Design review of an antibody Fv against Immunity protein 7

The target was Immunity protein 7 from Micromonosporaceae, possibly a single domain of it: MDREFLIGAAEPDGKPDLAELVRDLTEVLGFELAELPDQEMFHGGDDTGHAWLKPGWRDPDEPYPSHPYQLDIAYPSGPELPYLNGLFDRLHALGRYRLIMLINGDCVRSTHFPCDEW

The starting Fv and first template, numbered sequentially along each chain: VH: QVQLQQSGPGLVKPSQTLSLTCAISGDSVSSRSAYWNWIRQSPSRGLEWLGRIYYRRSWYNDYALSVKSRITINPDTSKNQFSLQLNSVTPEDTAVYYCARAGTSPPYPFEIWGQGTLVTVSS VL: DIQMTQSPSSLSASVGDRVTITCRASQTISAFLAWYQQKPGKAPKLLIYAASILQSGVPSRFSGSGSGTDFTLTISSLQPEDFATYYCQQDYRGYTFGQGTKVEIK

Predicted starting complex, target first:
């Protein structure tokens, strides 16, 4: 089961600052993200869950250009959807990001890109 | 409730082409959230990933280096299937062949497998 | 290629036993490790992914641990349906499977 956030800067045509995004994700997730050797990827986690942050798909069509980062979540404990919704809400509240939440490739929530266009 | 059903001949002569098909139900071969894989298993070599096909506005393939010169994986969207062709087979290609679905998020485990097809390469 | 080496190659155990199987990668693979169960004549079945996350529908007597190069699958109390062959698999760079560990009735 795939649980993904596509992440971009809230401002049109802006890219998120990667260092700032990693810091924000560390705060929201509750664990550090460390860059993996030989991968364009950050990974962190504990017994409560794992997260991976990487560049998103290089697709010329929206929403991929406006959401250049992908956060993948593995959550082994508790109700999955409340956890994911909480994560979405906390990231959105920072005011710096546009977000798409995908579950098994389906758009479930989005701040800027309409899910019915997915 | 995704299911994978394999078909194809179980006996192939050396130097010929091994050809198998995997039919998908409960998902689309053009799903943006799926990698469609071929894996084989033999007593001497164990489980061995061969390659995958996936869709992102275009079709893409990744093939294992060990078979890259001989393998082709194609979709058939009208039948909701994908295929394996392995050219110039030898007895070392004798194995049980599986198709499998993986998600496109790391890690990429093989969540769903076809039933398997024994292919014997015999002169 | 990242080589995956399982230990032991086979073991005999009784129902109720605690069983431990190990898997070692030839280089770090972080937590990019899956465990599969395979019964004769059947396809492999995913048990664990990301080294420690149980796949939906897998009994809680199965657990996985490890990160980096050394990983363990544990069955806390072996059941009759657990006699099978177990494979580890890395997906950090490409895909590589271990050679398998056969768990047999003692």
């Amino acid at each position: 089961m795939d649980r993904e956030f596509l992440i971009g800067a809230a401002e049109p045509d802006g890219k998120p600052d990667l260092a700032e995004l990693v810091r924000d994700l560390t705060e929201v997730l509750g664990f550090e993200l460390a860059e993996l050797p030989d991968q364009e990827m950050f990974h962190g986690g504990d017994d409560t869950g794992h997260a991976w942050l990487k560049p998103g798909w290089r697709d010329p069509d929206e929403p991929y250009p406006s959401h250049p980062y992908q956060l993948d979540i593995a959550y082994p404990s508790g109700p999955e959807l409340p956890y994911l919704n909480g994560l979405f809400d906390r990231l959105h509240a920072l005011g710096r990001y546009r977000l798409i939440m995908l579950i098994n490739g389906d758009c479930v929530r989005s701040t800027h890109f309409p899910c019915d266009e997915w | 409730q995704v299911q994978l059903q394999q078909s194809g001949p179980g006996l192939v002569k050396p130097s010929q082409t091994l050809s198998l098909t995997c039919a998908i139900s409960g998902d689309s071969v053009s799903s943006r959230s799926a990698y469609w894989n071929w894996i084989r298993q033999s007593p001497s070599r164990g489980l061995e990933w061969l390659g995958r096909i996936y869709y992102r506005r275009s079709w893409y393939n990744d093939y294992a280096l060990s078979v890259k010169s001989r393998i082709t994986i194609n979709p058939d969207t009208s039948k909701n299937q994908f295929s394996l062709q392995l050219n110039s087979v030898t007895p070392e290609d004798t194995a049980v062949y599986y198709c499998a679905r993986a998600g496109t998020s790391p890690p990429y485990p093989f969540e769903i497998w076809g039933q398997g097809t024994l292919v014997t390469v015999s002169s | 290629d990242i080589q995956m080496t399982q230990s032991p190659s086979s073991l005999s155990a009784s129902v109720g036993d605690r069983v431990t199987i190990t898997c070692r990668a030839s280089q770090t693979i972080s937590a990019f490790l899956a465990w599969y169960q395979q019964k004769p004549g059947k396809a492999p079945k995913l048990l664990i992914y990301a080294a420690s996350i149980l796949q939906s529908g897998v009994p809680s007597r199965f657990s996985g641990s490890g990160s980096g190069t050394d990983f363990t699958l544990t069955i806390s109390s072996l059941q009759p349906e657990d006699f099978a062959t177990y494979y580890c698999q890395q997906d950090y760079r490409g895909y590589t499977f271990g050679q398998g560990t056969k768990v047999e009735i003692k």

None of these binders was made or assayed, and all structures and binding effects are predictions.

The first candidate changed light-chain serine 30 to glutamine and tyrosine 92 to threonine. Ser30 had hydrogen-bonded to target His43, while Tyr92 lay against target Leu36 and Gln39 and bonded to the Pro37 backbone. Predicted binding was greatly reduced. No reliable complex emerged, so neither mutation could be singled out.

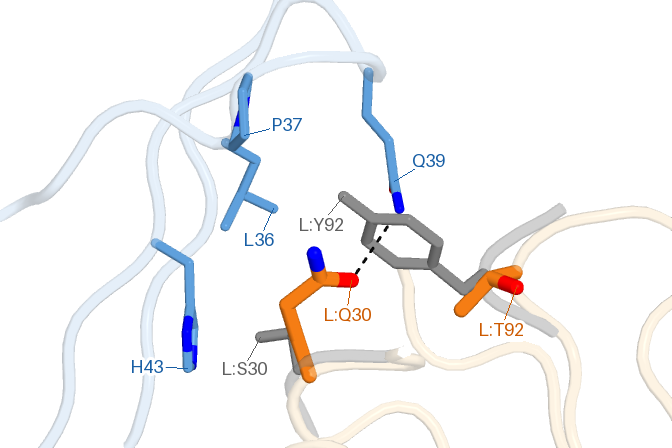
Light-chain serine 30 to glutamine and tyrosine 92 to threonine near target Leu36, Pro37, Gln39 and His43, with old side chains gray, new ones orange and target residues blue. The close-ups each come from a single predicted structure, whose polar contacts are dashed; the discussion ignores those that don't recur across predictions.

The next candidate took heavy-chain arginine 56 to histidine and light-chain serine 30 to tyrosine. Arg56 had rested on target Trp57, and Ser30 had bonded to target His43. This was a better predicted binder and became the template. His56 kept the Trp57 contact, reached target Tyr64 and hydrogen-bonded to target Asp59, while Tyr30 covered target Leu36 and Pro37. The added ring packing probably outweighed the lost hydrogen bonds.

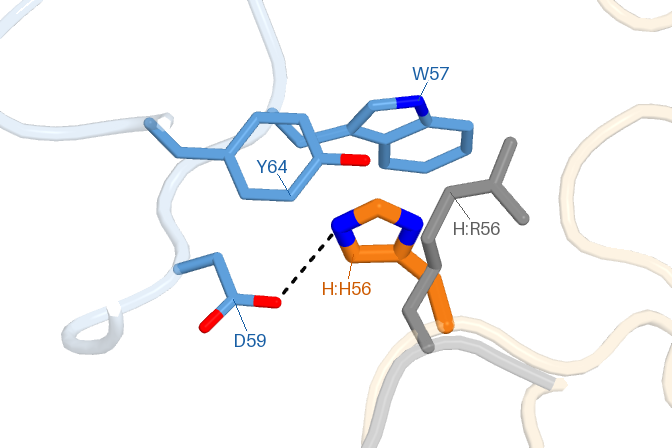
Heavy-chain arginine 56 to histidine beside target Trp57, Asp59 and Tyr64.

Heavy-chain serine 33 to phenylalanine was paired with proline 106 to arginine. Ser33 now only grazed the target, whereas Pro106 sat against target Met41, Trp52, Lys54 and Asp72. Predicted affinity increased, and both mutations were kept. Phe33 packed against target Gly105 and Trp118, and Arg106 made a backbone hydrogen bond to Asp72. The larger nonpolar surface may have helped, as may the backbone NH that proline lacks.

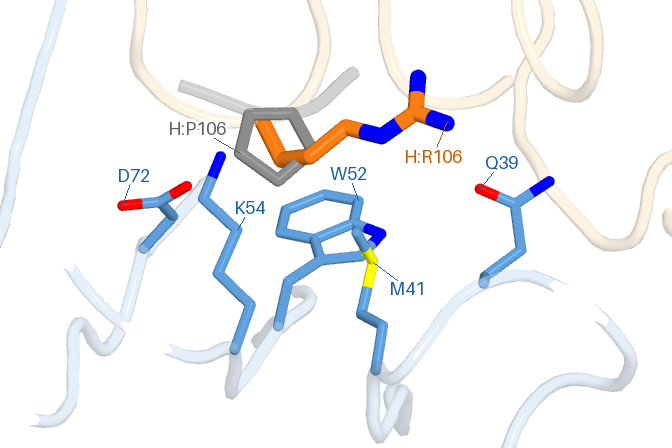
Heavy-chain proline 106 to arginine among target Met41, Trp52, Lys54 and Asp72.

Another candidate changed heavy-chain phenylalanine 33 to isoleucine and serine 105 to aspartate. Phe33 had covered target Gly105 and Trp118, and Ser105 had nestled among target Asp2, Glu4 and Asp72, hydrogen-bonding to Asp72. The modelled interaction got weaker. Ile33 missed Trp118, and Asp105 put a negative charge into an acidic cluster. Either could explain the decline.

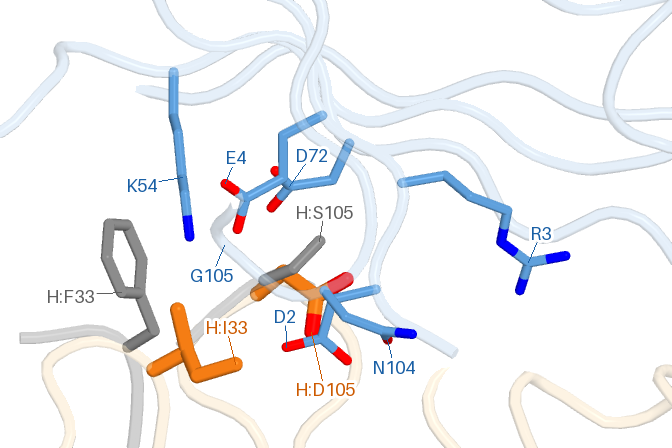
Heavy-chain phenylalanine 33 to isoleucine and serine 105 to aspartate, with target Asp2, Glu4, Asp72, Asn104 and Gly105.

Heavy-chain arginine 32 to serine came with phenylalanine 33 to serine. Arg32 had packed against and hydrogen-bonded to target Tyr64, and Phe33 had met target Gly105 and Trp118. The result was a far poorer predicted binder, with no dependable pose. Losing the Phe33 ring was a plausible cause, though it was not tested alone.

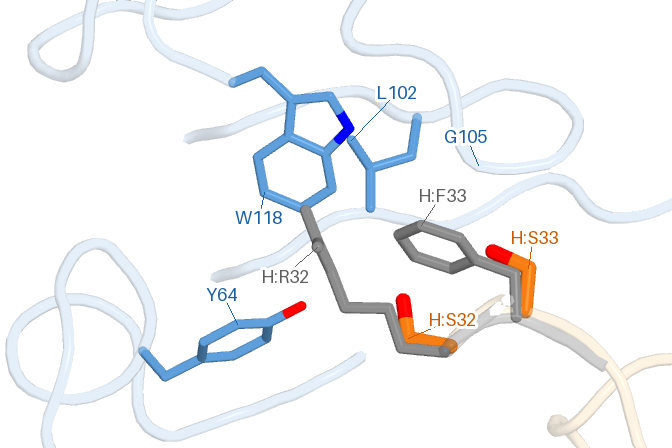
Heavy-chain arginine 32 to serine and phenylalanine 33 to serine, overlaid on the template's pose near target Tyr64, Leu102, Gly105 and Trp118.

Next came heavy-chain serine 105 to glutamine and glutamate 111 to lysine. Ser105 had occupied the target's acidic cluster, and Glu111 had bonded to the backbone of target Met1, close to the like-charged Asp2. Predicted affinity decreased sharply. Gln105 touched only target Asp72, and Lys111 made little contact despite its complementary charge. Glutamine may have been too long for the serine's place.

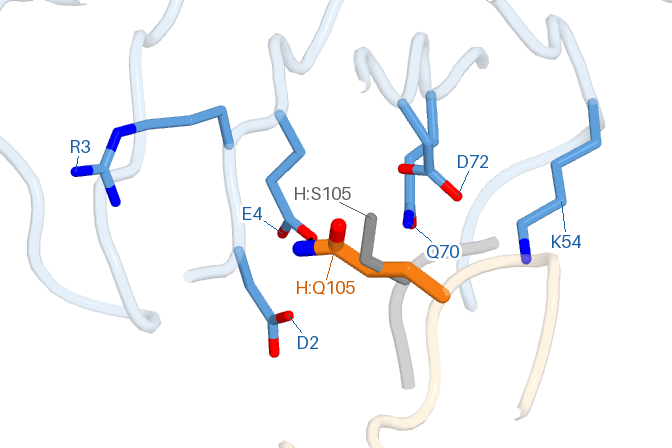
Heavy-chain serine 105 to glutamine near target Asp2, Glu4 and Asp72.

Heavy-chain glycine 103 to histidine was combined with serine 105 to glutamate. Gly103 had brushed target Asp2, and Ser105 had bonded to target Asp72. The modelled interaction got much weaker, and no trustworthy pose was found. Crowding of the loop and repulsion from the target's acids were both possible causes.

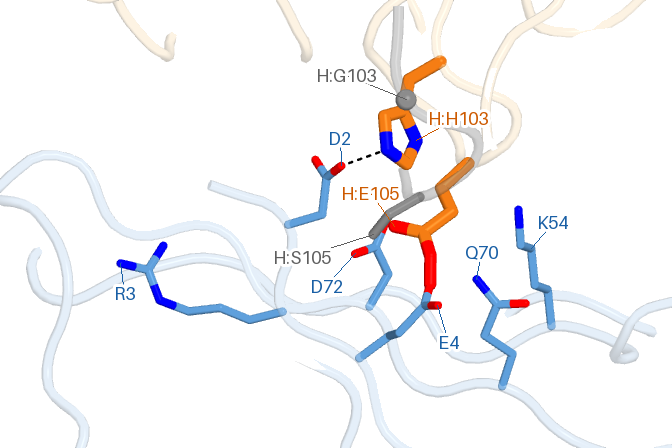
Heavy-chain glycine 103 to histidine and serine 105 to glutamate near target Asp2, Glu4 and Asp72.

The following candidate changed heavy-chain arginine 32 to serine and arginine 106 to threonine. Arg32 had engaged target Tyr64, and Arg106 had lain against target Met41, Trp52 and Asp72. Predicted binding was improved, making this the template. Thr106 kept that packing and the backbone bond to Asp72, and added hydrogen bonds to target Lys54 and Asp72, which probably drove the gain. Ser32 barely reached the target, so Arg32 appeared dispensable, pointing to Phe33 in the earlier double-serine loss.

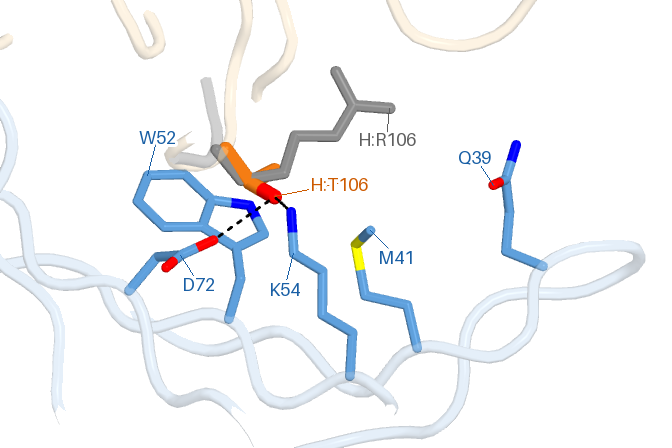
Heavy-chain arginine 106 to threonine among target Met41, Trp52, Lys54 and Asp72.

Heavy-chain arginine 57 to glycine accompanied light-chain tyrosine 92 to arginine. Arg57 had leaned on target Asp59 and Pro60, and Tyr92 had packed and hydrogen-bonded along target Leu36, Pro37 and Gln39. Predicted binding was essentially unchanged, and the template stayed. Gly57 gave up most contact, while Arg92 still bonded to Pro37 and Gln39. Either both positions were tolerant or the effects cancelled.

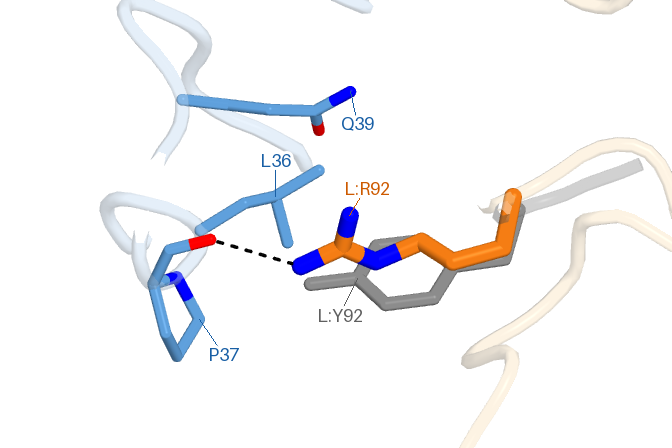
Light-chain tyrosine 92 to arginine beside target Leu36, Pro37 and Gln39.

A further candidate changed heavy-chain tyrosine 54 to isoleucine and light-chain phenylalanine 32 to tyrosine. Tyr54 had touched target Trp57, and Phe32 had touched target Leu36 and Trp52. Predicted affinity increased, and both were carried forward. The new residues preserved those contacts, and Tyr32 added a hydrogen bond to Trp52. Nearby, heavy-chain Tyr60 reached Trp57, and heavy-chain Thr104 and Ser105 bonded to target Glu4, although Ser105 lost its bond to Asp72. The new hydroxyl may have helped, but so may these shifts.

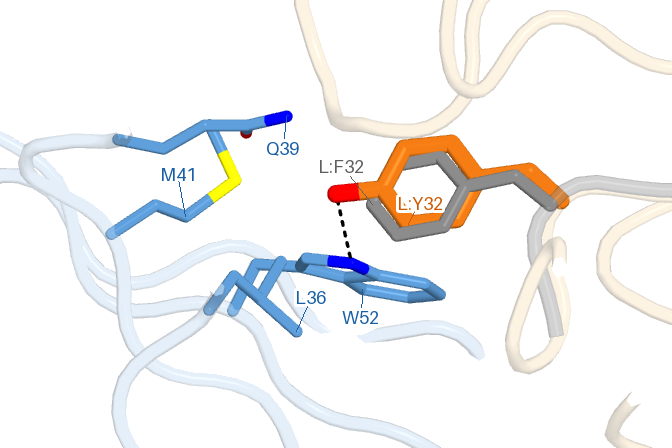
Light-chain phenylalanine 32 to tyrosine beside target Leu36 and Trp52.

Heavy-chain glycine 103 to serine was tried with light-chain isoleucine 53 to phenylalanine. Gly103 had scarcely touched target Asp2, while Ile53 had fitted against target Ala74, Tyr75 and Pro76. This candidate was a much poorer predicted binder and gave no convincing complex. The loop may have needed glycine's flexibility, or the ring may have been too bulky.

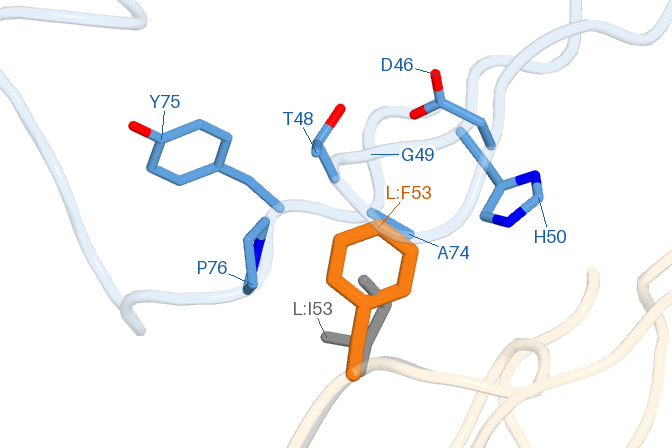
Light-chain isoleucine 53 to phenylalanine, overlaid on the template's pose near target Ala74, Tyr75 and Pro76.

Heavy-chain serine 32 to asparagine was joined by serine 105 to isoleucine. Ser32 had only skimmed target Trp57, whereas Ser105 had contacted target Asp2, Glu4 and Asp72. Predicted binding fell steeply. Asn32 reached target Gly105, but Ile105 retained only Asp2, and heavy-chain His56 lost target Asp59. A branched, nonpolar side chain probably suited the tight acidic site badly.

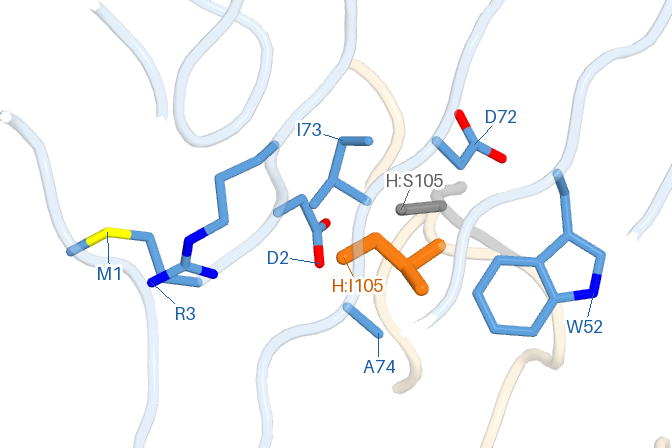
Heavy-chain serine 105 to isoleucine near target Asp2, Arg3 and Asp72.

On the light chain, serine 52 to lysine was paired with tyrosine 92 to glutamine. Ser52 had hydrogen-bonded to the backbone of target Asp47, and Tyr92 now rested on target Gln39. Predicted affinity decreased greatly, leaving no credible pose. Despite the nearby acid, lysine may have been unable to replace a short backbone bond, though Gln92 could also have been responsible.

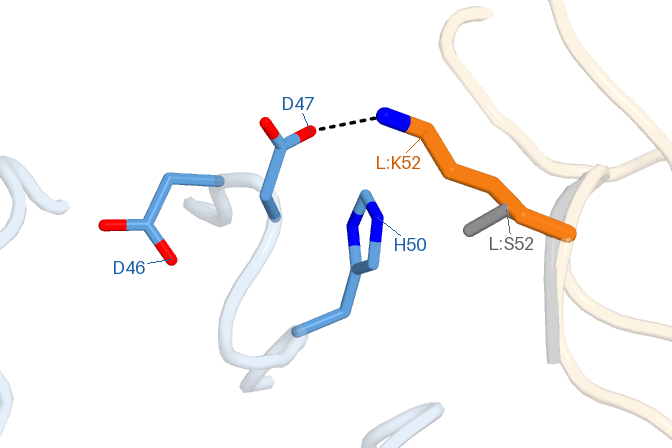
Light-chain serine 52 to lysine near target Asp46, Asp47 and His50.

Heavy-chain isoleucine 54 to glutamate came with serine 105 to threonine. Ile54 had packed against target Trp57, and Ser105 had sat in the acidic cluster with a backbone bond to target Glu4. The modelled interaction became far weaker. Glu54 made no lasting contact, while Thr105 stayed in the cluster but bonded to Asp2 instead. Lost nonpolar packing on Trp57 seemed the likelier cause, although threonine's extra bulk may have contributed.

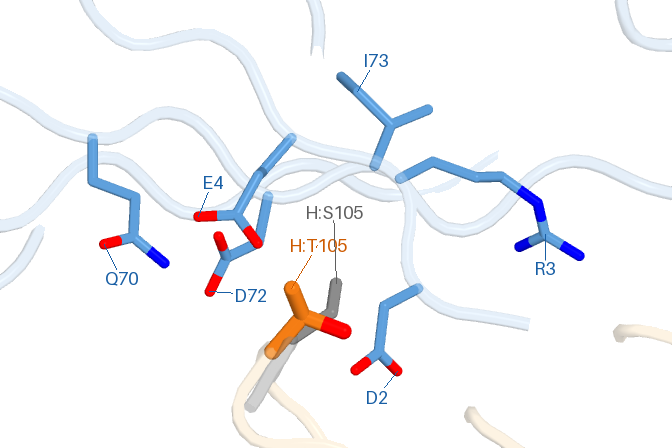
Heavy-chain serine 105 to threonine near target Asp2, Glu4 and Asp72.

The best design was the tenth candidate, a far better predicted binder than the start, with a confidently modelled interface. It carried heavy-chain Ser32, Phe33, Ile54, His56 and Thr106, and light-chain Tyr30 and Tyr32.

Its sequence: VH: QVQLQQSGPGLVKPSQTLSLTCAISGDSVSSSFAYWNWIRQSPSRGLEWLGRIIYHRSWYNDYALSVKSRITINPDTSKNQFSLQLNSVTPEDTAVYYCARAGTSTPYPFEIWGQGTLVTVSS VL: DIQMTQSPSSLSASVGDRVTITCRASQTIYAYLAWYQQKPGKAPKLLIYAASILQSGVPSRFSGSGSGTDFTLTISSLQPEDFATYYCQQDYRGYTFGQGTKVEIK

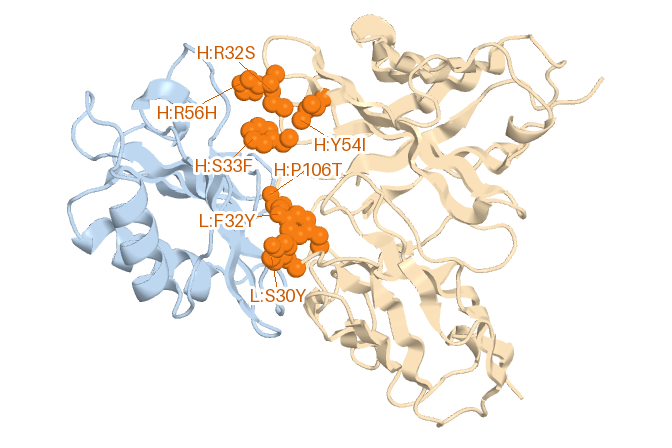
The final complex, with the target pale blue, the binder pale orange and side chains that differ from the start as orange spheres.

Because mutations came in pairs, preferences at single positions remained inferences. On the heavy chain, the predictions favored an aromatic ring at 33 against target Leu102, Gly105 and Trp118, a nonpolar residue at 54 on target Trp57, and histidine at 56 to pack there and bond to target Asp59. At the target's Asp2, Glu4, Lys54 and Asp72, they favored small hydroxyl-bearing residues: heavy-chain Thr104, Ser105 and Thr106. On the light chain, they favored tyrosines at 30 and 32 over target Leu36, Pro37 and Trp52, with Ser52 left at target Asp47 and Ile53 at target Ala74 to Pro76.

The predictions argued against acids at heavy-chain 54 or 105, shrinking heavy-chain Phe33, and enlarging light-chain Ser52 or Ile53. Every candidate that replaced heavy-chain Gly103 or Ser105 was a poorer predicted binder, so the models favored leaving both alone.